# Side-chain requirements for a minibinder against a four-helix bundle copper-binding protein

A helical bundle offers a binder curved ridges and shallow grooves, where greasy side chains lie close to charged and polar ones. The chemical problem is to cover the former without leaving the latter buried and unpartnered. The target here was a four-helix bundle copper-binding protein from Flavobacteriaceae, possibly a single domain of it.

Target sequence: MKKEALISILYKCVAKCYHCADACLEEPMDMSNCIRLNNVCATTCNALAEVLSTNFKETSGLINFCFFVCQQCEKECEQHTNNHCQVCAQACKECANACQEYLQEHD

Starting minibinder, 88 residues: MSDDDDDIDEAFDEFPEFVEEFFDKFLDYNNSNGDSNVKFFAEIFFQAMYKKLRAARQLRKKLKKTKNPKERRRLLRLLRLLLGFRRR

The predicted pose of the binder on its target:
């Protein structure tokens, strides 16, 4: 996987996570954990994309952290039947897979 | 109308606790995988999360100075988004 492809997937995940967090504000049940985890995921994906966009080389630790964050966000979102949660869970799954693929190819 | 200050105070306590607890979960995961580069990206992650907390504090100050009810609602919604809490 090329670095530019991972960056694109990361920014897509950022957008999906923030959309989900925003939509969760309108739910009648308490979605605080989902909102906070989506904020963590979006923040982490954005930070990784920013670093990958530079010439900084020591990215494997941050990519591994982003993989973990995306997995946690996927698990949180998939527990809710809300459409925006399911869309976000799929985006987080795709992002986690991309992080793992990139690590395996650039290790 | 409703006293949002209590909900906001609670959220300012809960958000840093959530961030710290989440990172502790990663440290348990990372120890299983033996990654030695934790210190560097922990700094990046916490700096990014603290920027959100700082922004939330500024939004609260602005909310207290804002008189327009529609603008107050917009500011409160953004604060709810940043700290991850629902209006009671």
């Amino acid at each position: 996987m090329k670095k530019e492809a991972l960056i694109s997937i990361l920014y897509k995940c950022v957008a999906k996570c923030y959309h989900c967090a925003d939509a969760c504000l309108e739910e009648p049940m308490d979605m605080s954990n989902c909102i906070r985890l989506n904020n963590v995921c979006a923040t982490t994906c954005n930070a990784l994309a920013e670093v990958l966009s530079t010439n900084f080389k020591e990215t494997s630790g941050l990519i591994n952290f982003c993989f973990f964050v995306c997995q946690q966000c996927e698990k949180e979102c998939e527990q809710h039947t809300n459409n925006h949660c399911q869309v976000c869970a799929q985006a987080c799954k795709e992002c986690a897979n991309a992080c793992q693929e990139y690590l395996q190819e650039h290790d | 109308m409703s006293d949002d200050d209590d909900d906001i105070d609670e959220a300012f306590d809960e958000f840093p606790e959530f961030v710290e607890e989440f990172f502790d979960k990663f440290l348990d995961y990372n120890n299983s995988n033996g990654d030695s580069n934790v210190k560097f990206f922990a700094e990046i992650f916490f700096q990014a999360m603290y920027k959100k907390l700082r922004a939330a504090r500024q939004l609260r100050k602005k909310l207290k100075k804002t008189k327009n009810p529609k603008e107050r609602r917009r500011l409160l919604r953004l604060l709810r988004l940043l700290l991850g809490f629902r209006r009671r």

All structures and effects on binding described here were inferred by computation, and none was observed experimentally.

In the starting model, phenylalanines from the binder's first and second helices covered a hydrophobic patch that included target L37, V40, F65 and F68. Binder E14 formed a salt bridge with target R36, while the third helix and the tail after it reached target D22, E26, S32 and N39. A script chose the swaps, and each trial was built on and compared with the parent, meaning the best design up to that point.

## The second helix and the approach to target N39

Trial 1, M49V, ranked about level with the starting design. The methionine, on the binder's second helix, had lain against target V40 and T43, whereas the shorter valine only grazed T43. Binder F15 meanwhile gained contact with target R36. The methionine's reach appeared dispensable, but the parent was unchanged.

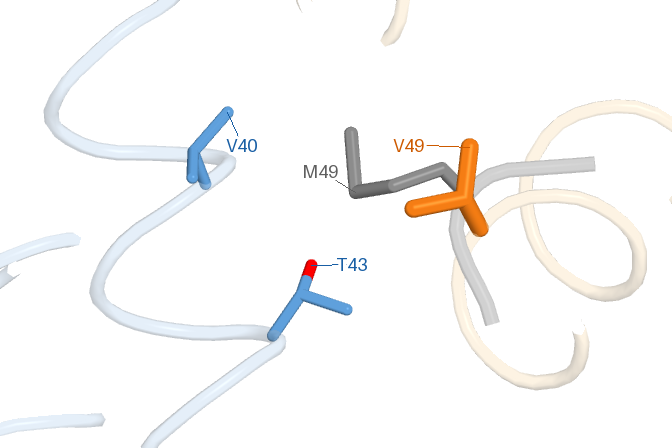
M49V beside target V40 and T43, with the old side chain in gray, the new one in orange and target residues in blue. Only one of the repeated predictions is pictured each time, with dashes for its possible hydrogen bonds; the text counts only contacts that most of the models share.

In trial 2, K52H came out ahead in the prediction. The lysine, further along the same helix, had hydrogen-bonded to target Y18 and N39 and leaned on T43. Histidine gave these up and rested against N39. Elsewhere, binder F15 settled onto target R36 and N39, and binder I44 onto target L62. Exposed hydrogen bonds compete with water and may be worth little, so a compact ring that let neighbouring surfaces close up could have been the better trade. This design became the parent.

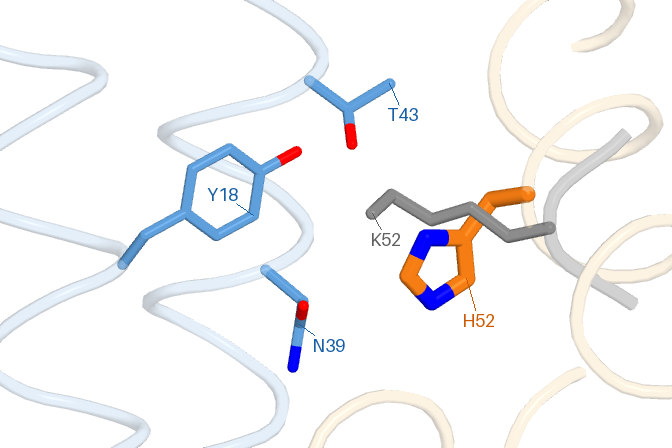
K52H with target Y18, N39 and T43.

The pair F45Y/F85E ranked lower in trial 3. Tyrosine kept the second helix's contacts with target V40 and F65, although it brought a hydroxyl into greasy surroundings. In the tail, F85 had brushed target S32 and R36, and glutamate brushed only S32. Binder G84 lost its backbone hydrogen bond to S32, and binder R86 drew near the likewise positive target R36. Either the hydroxyl or the disturbed tail could have been responsible.

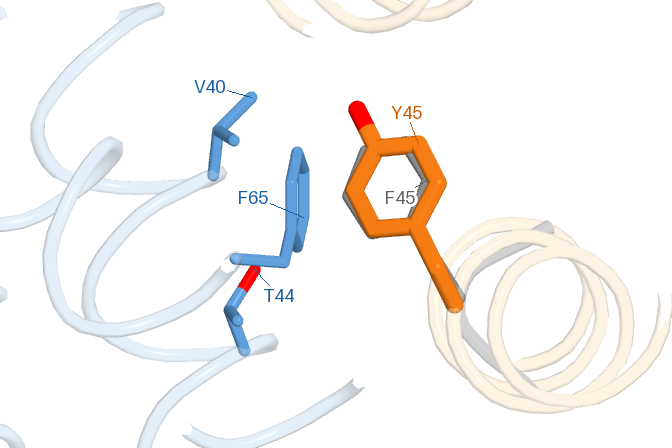
F45Y among target V40, T44 and F65.

Trial 4 introduced L82I/L83Y and ranked far worse. In the parent, these third-helix leucines had offered a light touch on target N39 and, from L83, a backbone hydrogen bond to target R36. The variant could not be placed reliably on the target. A β-branched isoleucine or a bulky tyrosine might have distorted this helix end, but the trial did not separate them.

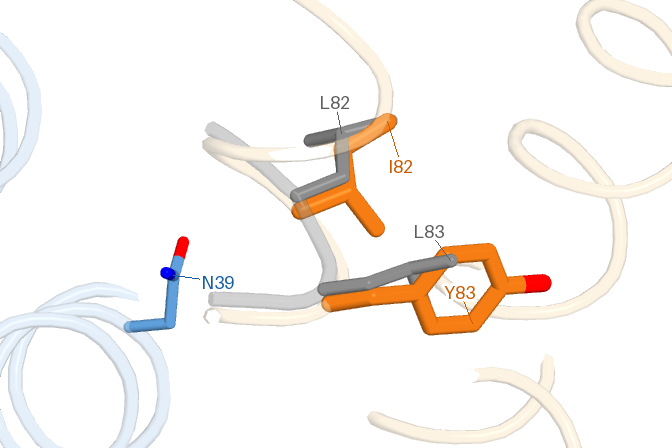
L82I/L83Y near target N39.

With F45M/A48M, in trial 5, the modelled interaction got weaker. Methionine at binder position 45 still met target V40 and F65, and position 48, which had scarcely reached target T43 and A47, now pressed on V40 and T43. New contacts appeared, including a hydrogen bond from binder Y29 to target N64. However, binder F15, F18 and F22 lost their packing against target N39, V40 and F65, respectively, suggesting that the reshaped second helix had displaced the first.

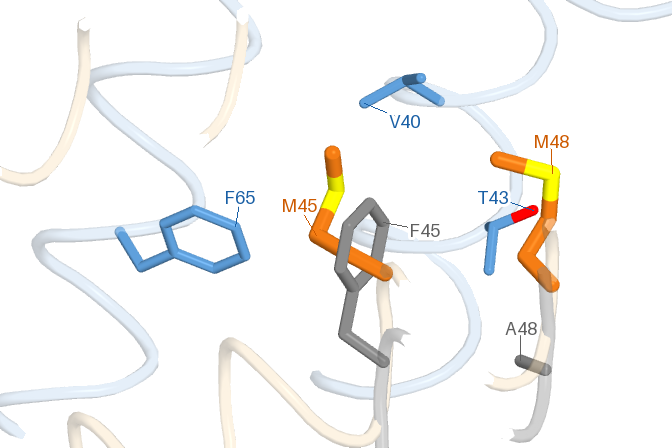
F45M/A48M with target V40, T43 and F65, the old binder laid onto the new pose.

## The flanking helices and the tail

F18P/L81F fell far behind in the prediction in trial 6. Binder F18 had covered target R36, L37 and V40 from the first helix, while binder L81 had sat against target A21, D22 and L25 from the third. No dependable binding arrangement emerged for the variant. Proline removes the aromatic ring and tends to break a helix, and phenylalanine may have crowded position 81, so either swap was a plausible cause.

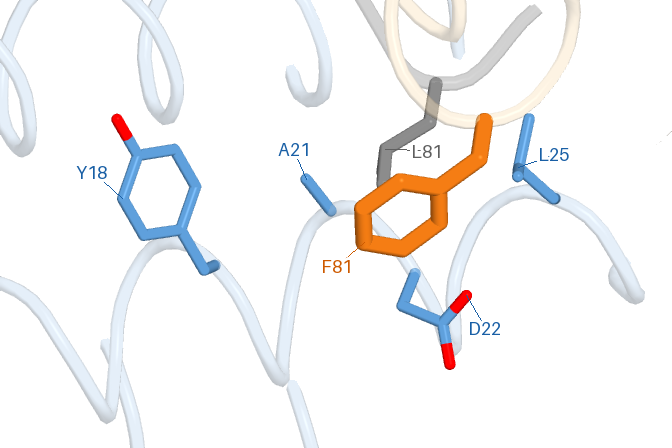
L81F with target Y18, A21, D22 and L25, the variant laid onto the earlier design's pose.

Trial 7, F15L/R86K, ranked below the parent. On the first helix, leucine retained the phenylalanine's contact with target R36 but not with N39. In the tail, arginine had hydrogen-bonded to the backbone of target P28 and lain against D30, and lysine shifted to the backbone of E27 and contact with M29. Binder H52 picked up target Y18 and T43, while binder I44 left target L62. Losing the broad ring at position 15 may have loosened the fit, though that swap was not tested alone.

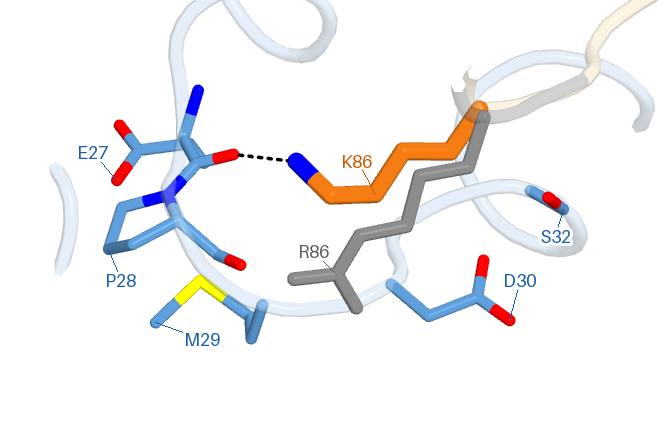
R86K beside the target stretch comprising E27, P28, M29, D30 and S32.

In trial 8, F41A/L81A ranked higher. Binder F41, on the second helix, had contacted target G61, L62 and F65, and alanine kept only L62. At position 81, alanine gave up target A21, D22 and L25 but preserved the backbone hydrogen bond to N39. Binder F40 gained packing against target V51 and L62. Removing bulk may have let the helices seat more comfortably, and alanine also favours helical structure. Neither swap could be credited individually, and both passed into the new parent.

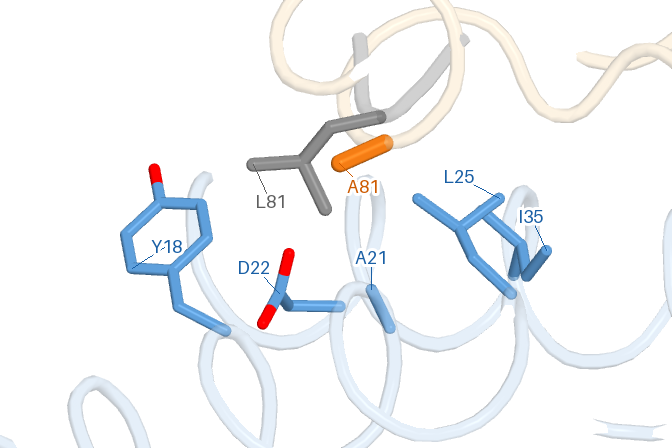
L81A with target Y18, A21, D22, L25 and I35.

The single swap F12I ranked worse in trial 9. Neither side chain at this first-helix position made steady contact with the target, and the only gain was a hydrogen bond from binder N37 to target S60. The contacts did not explain the result, although an effect on the binder's own fold was possible.

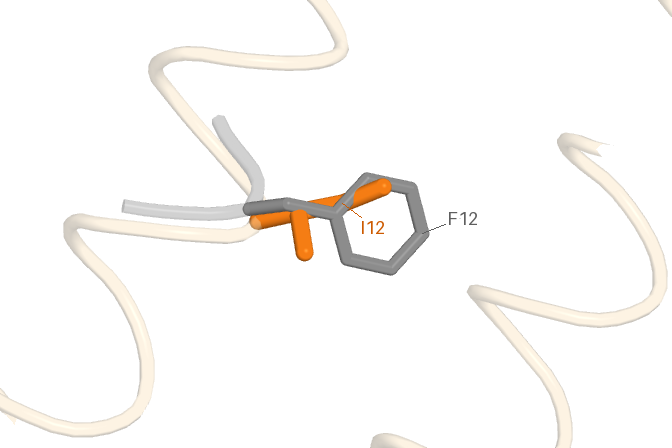
F12I, with no target residue close enough to be drawn.

## The hydrophobic patch and its surroundings

Trial 10 made the swap F26R, which ranked far lower. Binder F26 had packed against target F65 and F68, joining the first helix to an aromatic cluster. With arginine there, the complex had no reliable predicted arrangement. Because this swap stood alone, it pointed directly to position 26: a flexible, charged side chain was probably a poor substitute for a ring shielding a greasy surface from water.

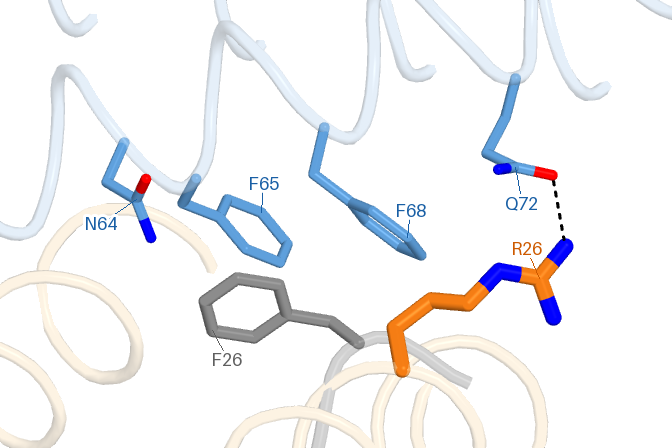
F26R facing target N64, F65, F68 and Q72.

K25R/M49V made no appreciable difference to the ranking in trial 11. Binder K25, on the first helix, had rested on target F68, whereas arginine only skimmed F68 and Q72. Valine again withdrew from target V40 and just reached T43. Binder I44 gained target V51, and binder L83 lost its backbone hydrogen bond to target R36. These small changes may have offset one another, and the parent stayed.

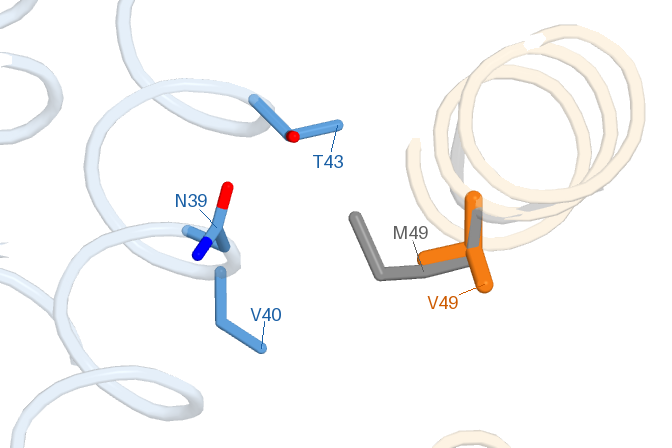
M49V with target N39, V40 and T43.

Trial 12, L82M, also ranked alongside the parent. Both side chains made only glancing contact with target N39, and the bond between binder N37 and target S60 reappeared without evident benefit. This third-helix position seemed to accept either of these helix-friendly hydrophobic residues.

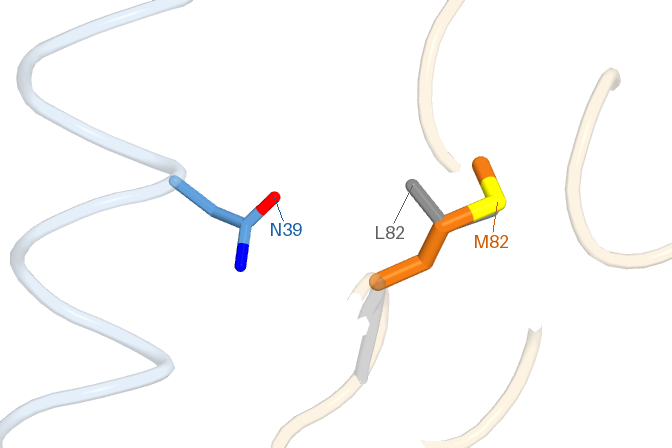
L82M next to target N39.

For K25R/I44V, in trial 13, the modelled interaction was essentially unchanged. Arginine traded the lysine's packing on target F68 for a hydrogen bond to target Q72, and valine on the second helix kept the isoleucine's contact with target L62. The new hydrogen bond, probably exposed to water, brought no apparent net advantage.

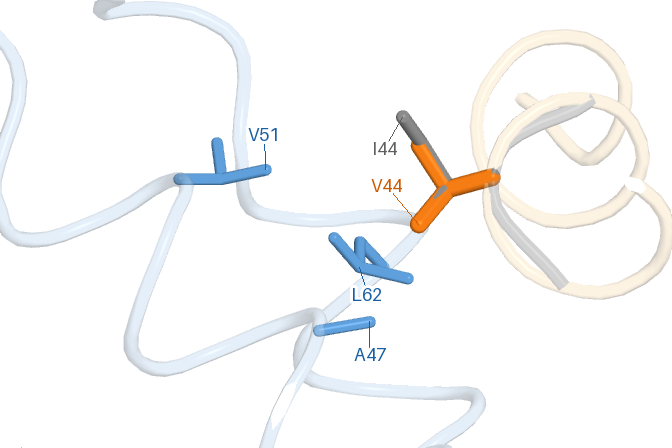
I44V among target A47, V51 and L62.

D6R left the ranking much as it was in trial 14. The swap reversed a charge near the start of the first helix, but neither residue steadily engaged the target, which plausibly explained the indifference.

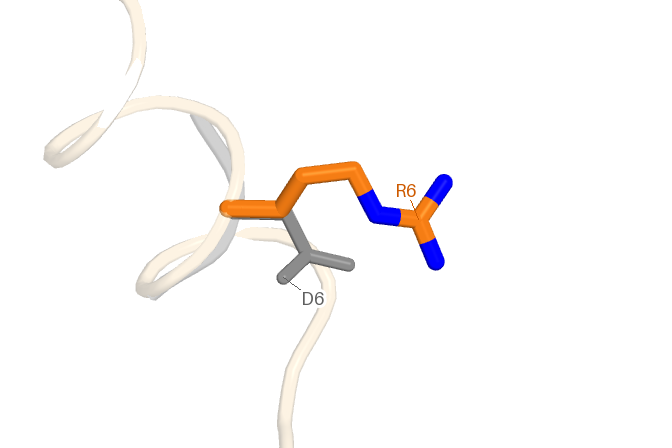
D6R, with no target residue near enough to be shown.

Trial 15 applied M49V alone to the current parent and came out about even. As before, packing on target V40 and T43 shrank to a slight touch on T43, while binder I44 gained target V51. The long side chain again seemed optional.

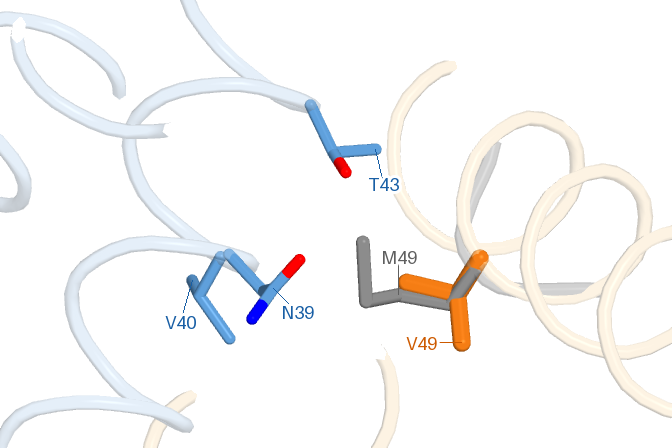
M49V alongside target N39, V40 and T43.

On its own, I44V ranked neither clearly higher nor lower in trial 16. Both residues met target L62, so the extra carbon of isoleucine appeared to add little.

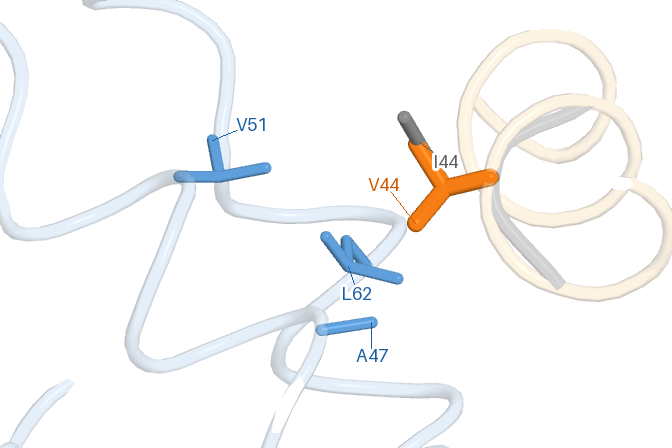
I44V with target A47, V51 and L62.

In trial 17, the tail swaps R86K/R87A finished about level with the parent. Lysine lay against target D30 as arginine had, position 87 made no lasting target contact in either form, and binder N37 again bonded to target S60. The parent was retained. This tolerance hinted that F15L had been the costlier swap in trial 7, although the parents differed.

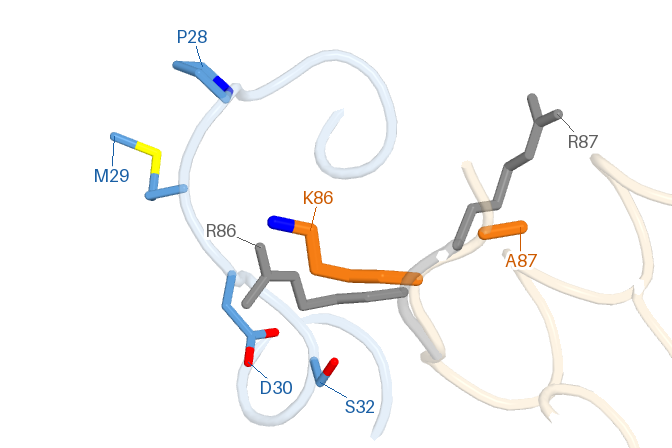
R86K/R87A near target P28, M29, D30 and S32.

## The resulting interface and its requirements

The best design, from trial 8, carried F41A/K52H/L81A. It ranked far higher than the starting design, and its interface was predicted with confidence.

Final sequence: MSDDDDDIDEAFDEFPEFVEEFFDKFLDYNNSNGDSNVKFAAEIFFQAMYKHLRAARQLRKKLKKTKNPKERRRLLRLLRALLGFRRR

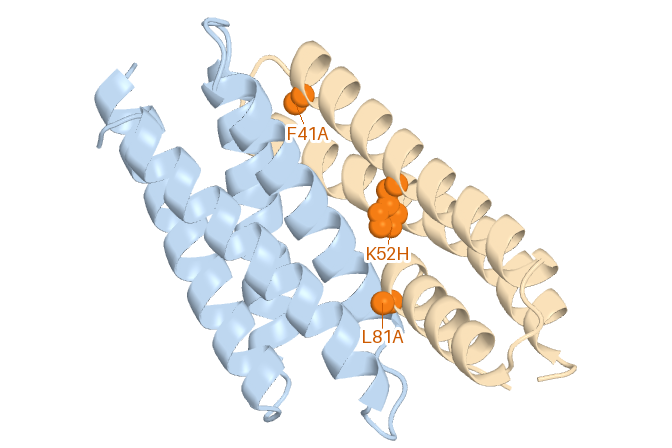
The whole final complex, with the target in pale blue, the binder in pale orange and the side chains that differ from the start as orange spheres.

Above all, the predictions favoured aromatic cover for target L37, V40, F65 and F68, supplied by binder F18, F22, F23, F26, Y29 and F45. Binder F15 extended this cover to target R36 and N39, and binder F40 to target V51, F56 and L62. Only F26 among these was tested by a single swap, and F22, F23, Y29 and F40 were never varied. Around this core lay salt bridges from binder E14 to target R36 and from binder R77 to target D22 and E26, both also untested. The backbone of binder residues 81, 83 and 84 hydrogen-bonded to target N39, R36 and S32.

The predictions also preferred compact side chains at certain binder positions: histidine over lysine at 52, and alanines at 41 and 81 taken together. Positions 25, 44, 49, 82 and 86 tolerated conservative swaps, and 6 and 87 tolerated changes of charge. They argued against arginine at 26 and against isoleucine at 12, despite that position's lack of steady target contact. On the less specific evidence of paired swaps, they also discouraged proline at 18, replacement of the phenylalanines at 15 and 45, and added bulk at 48, 81 or 83.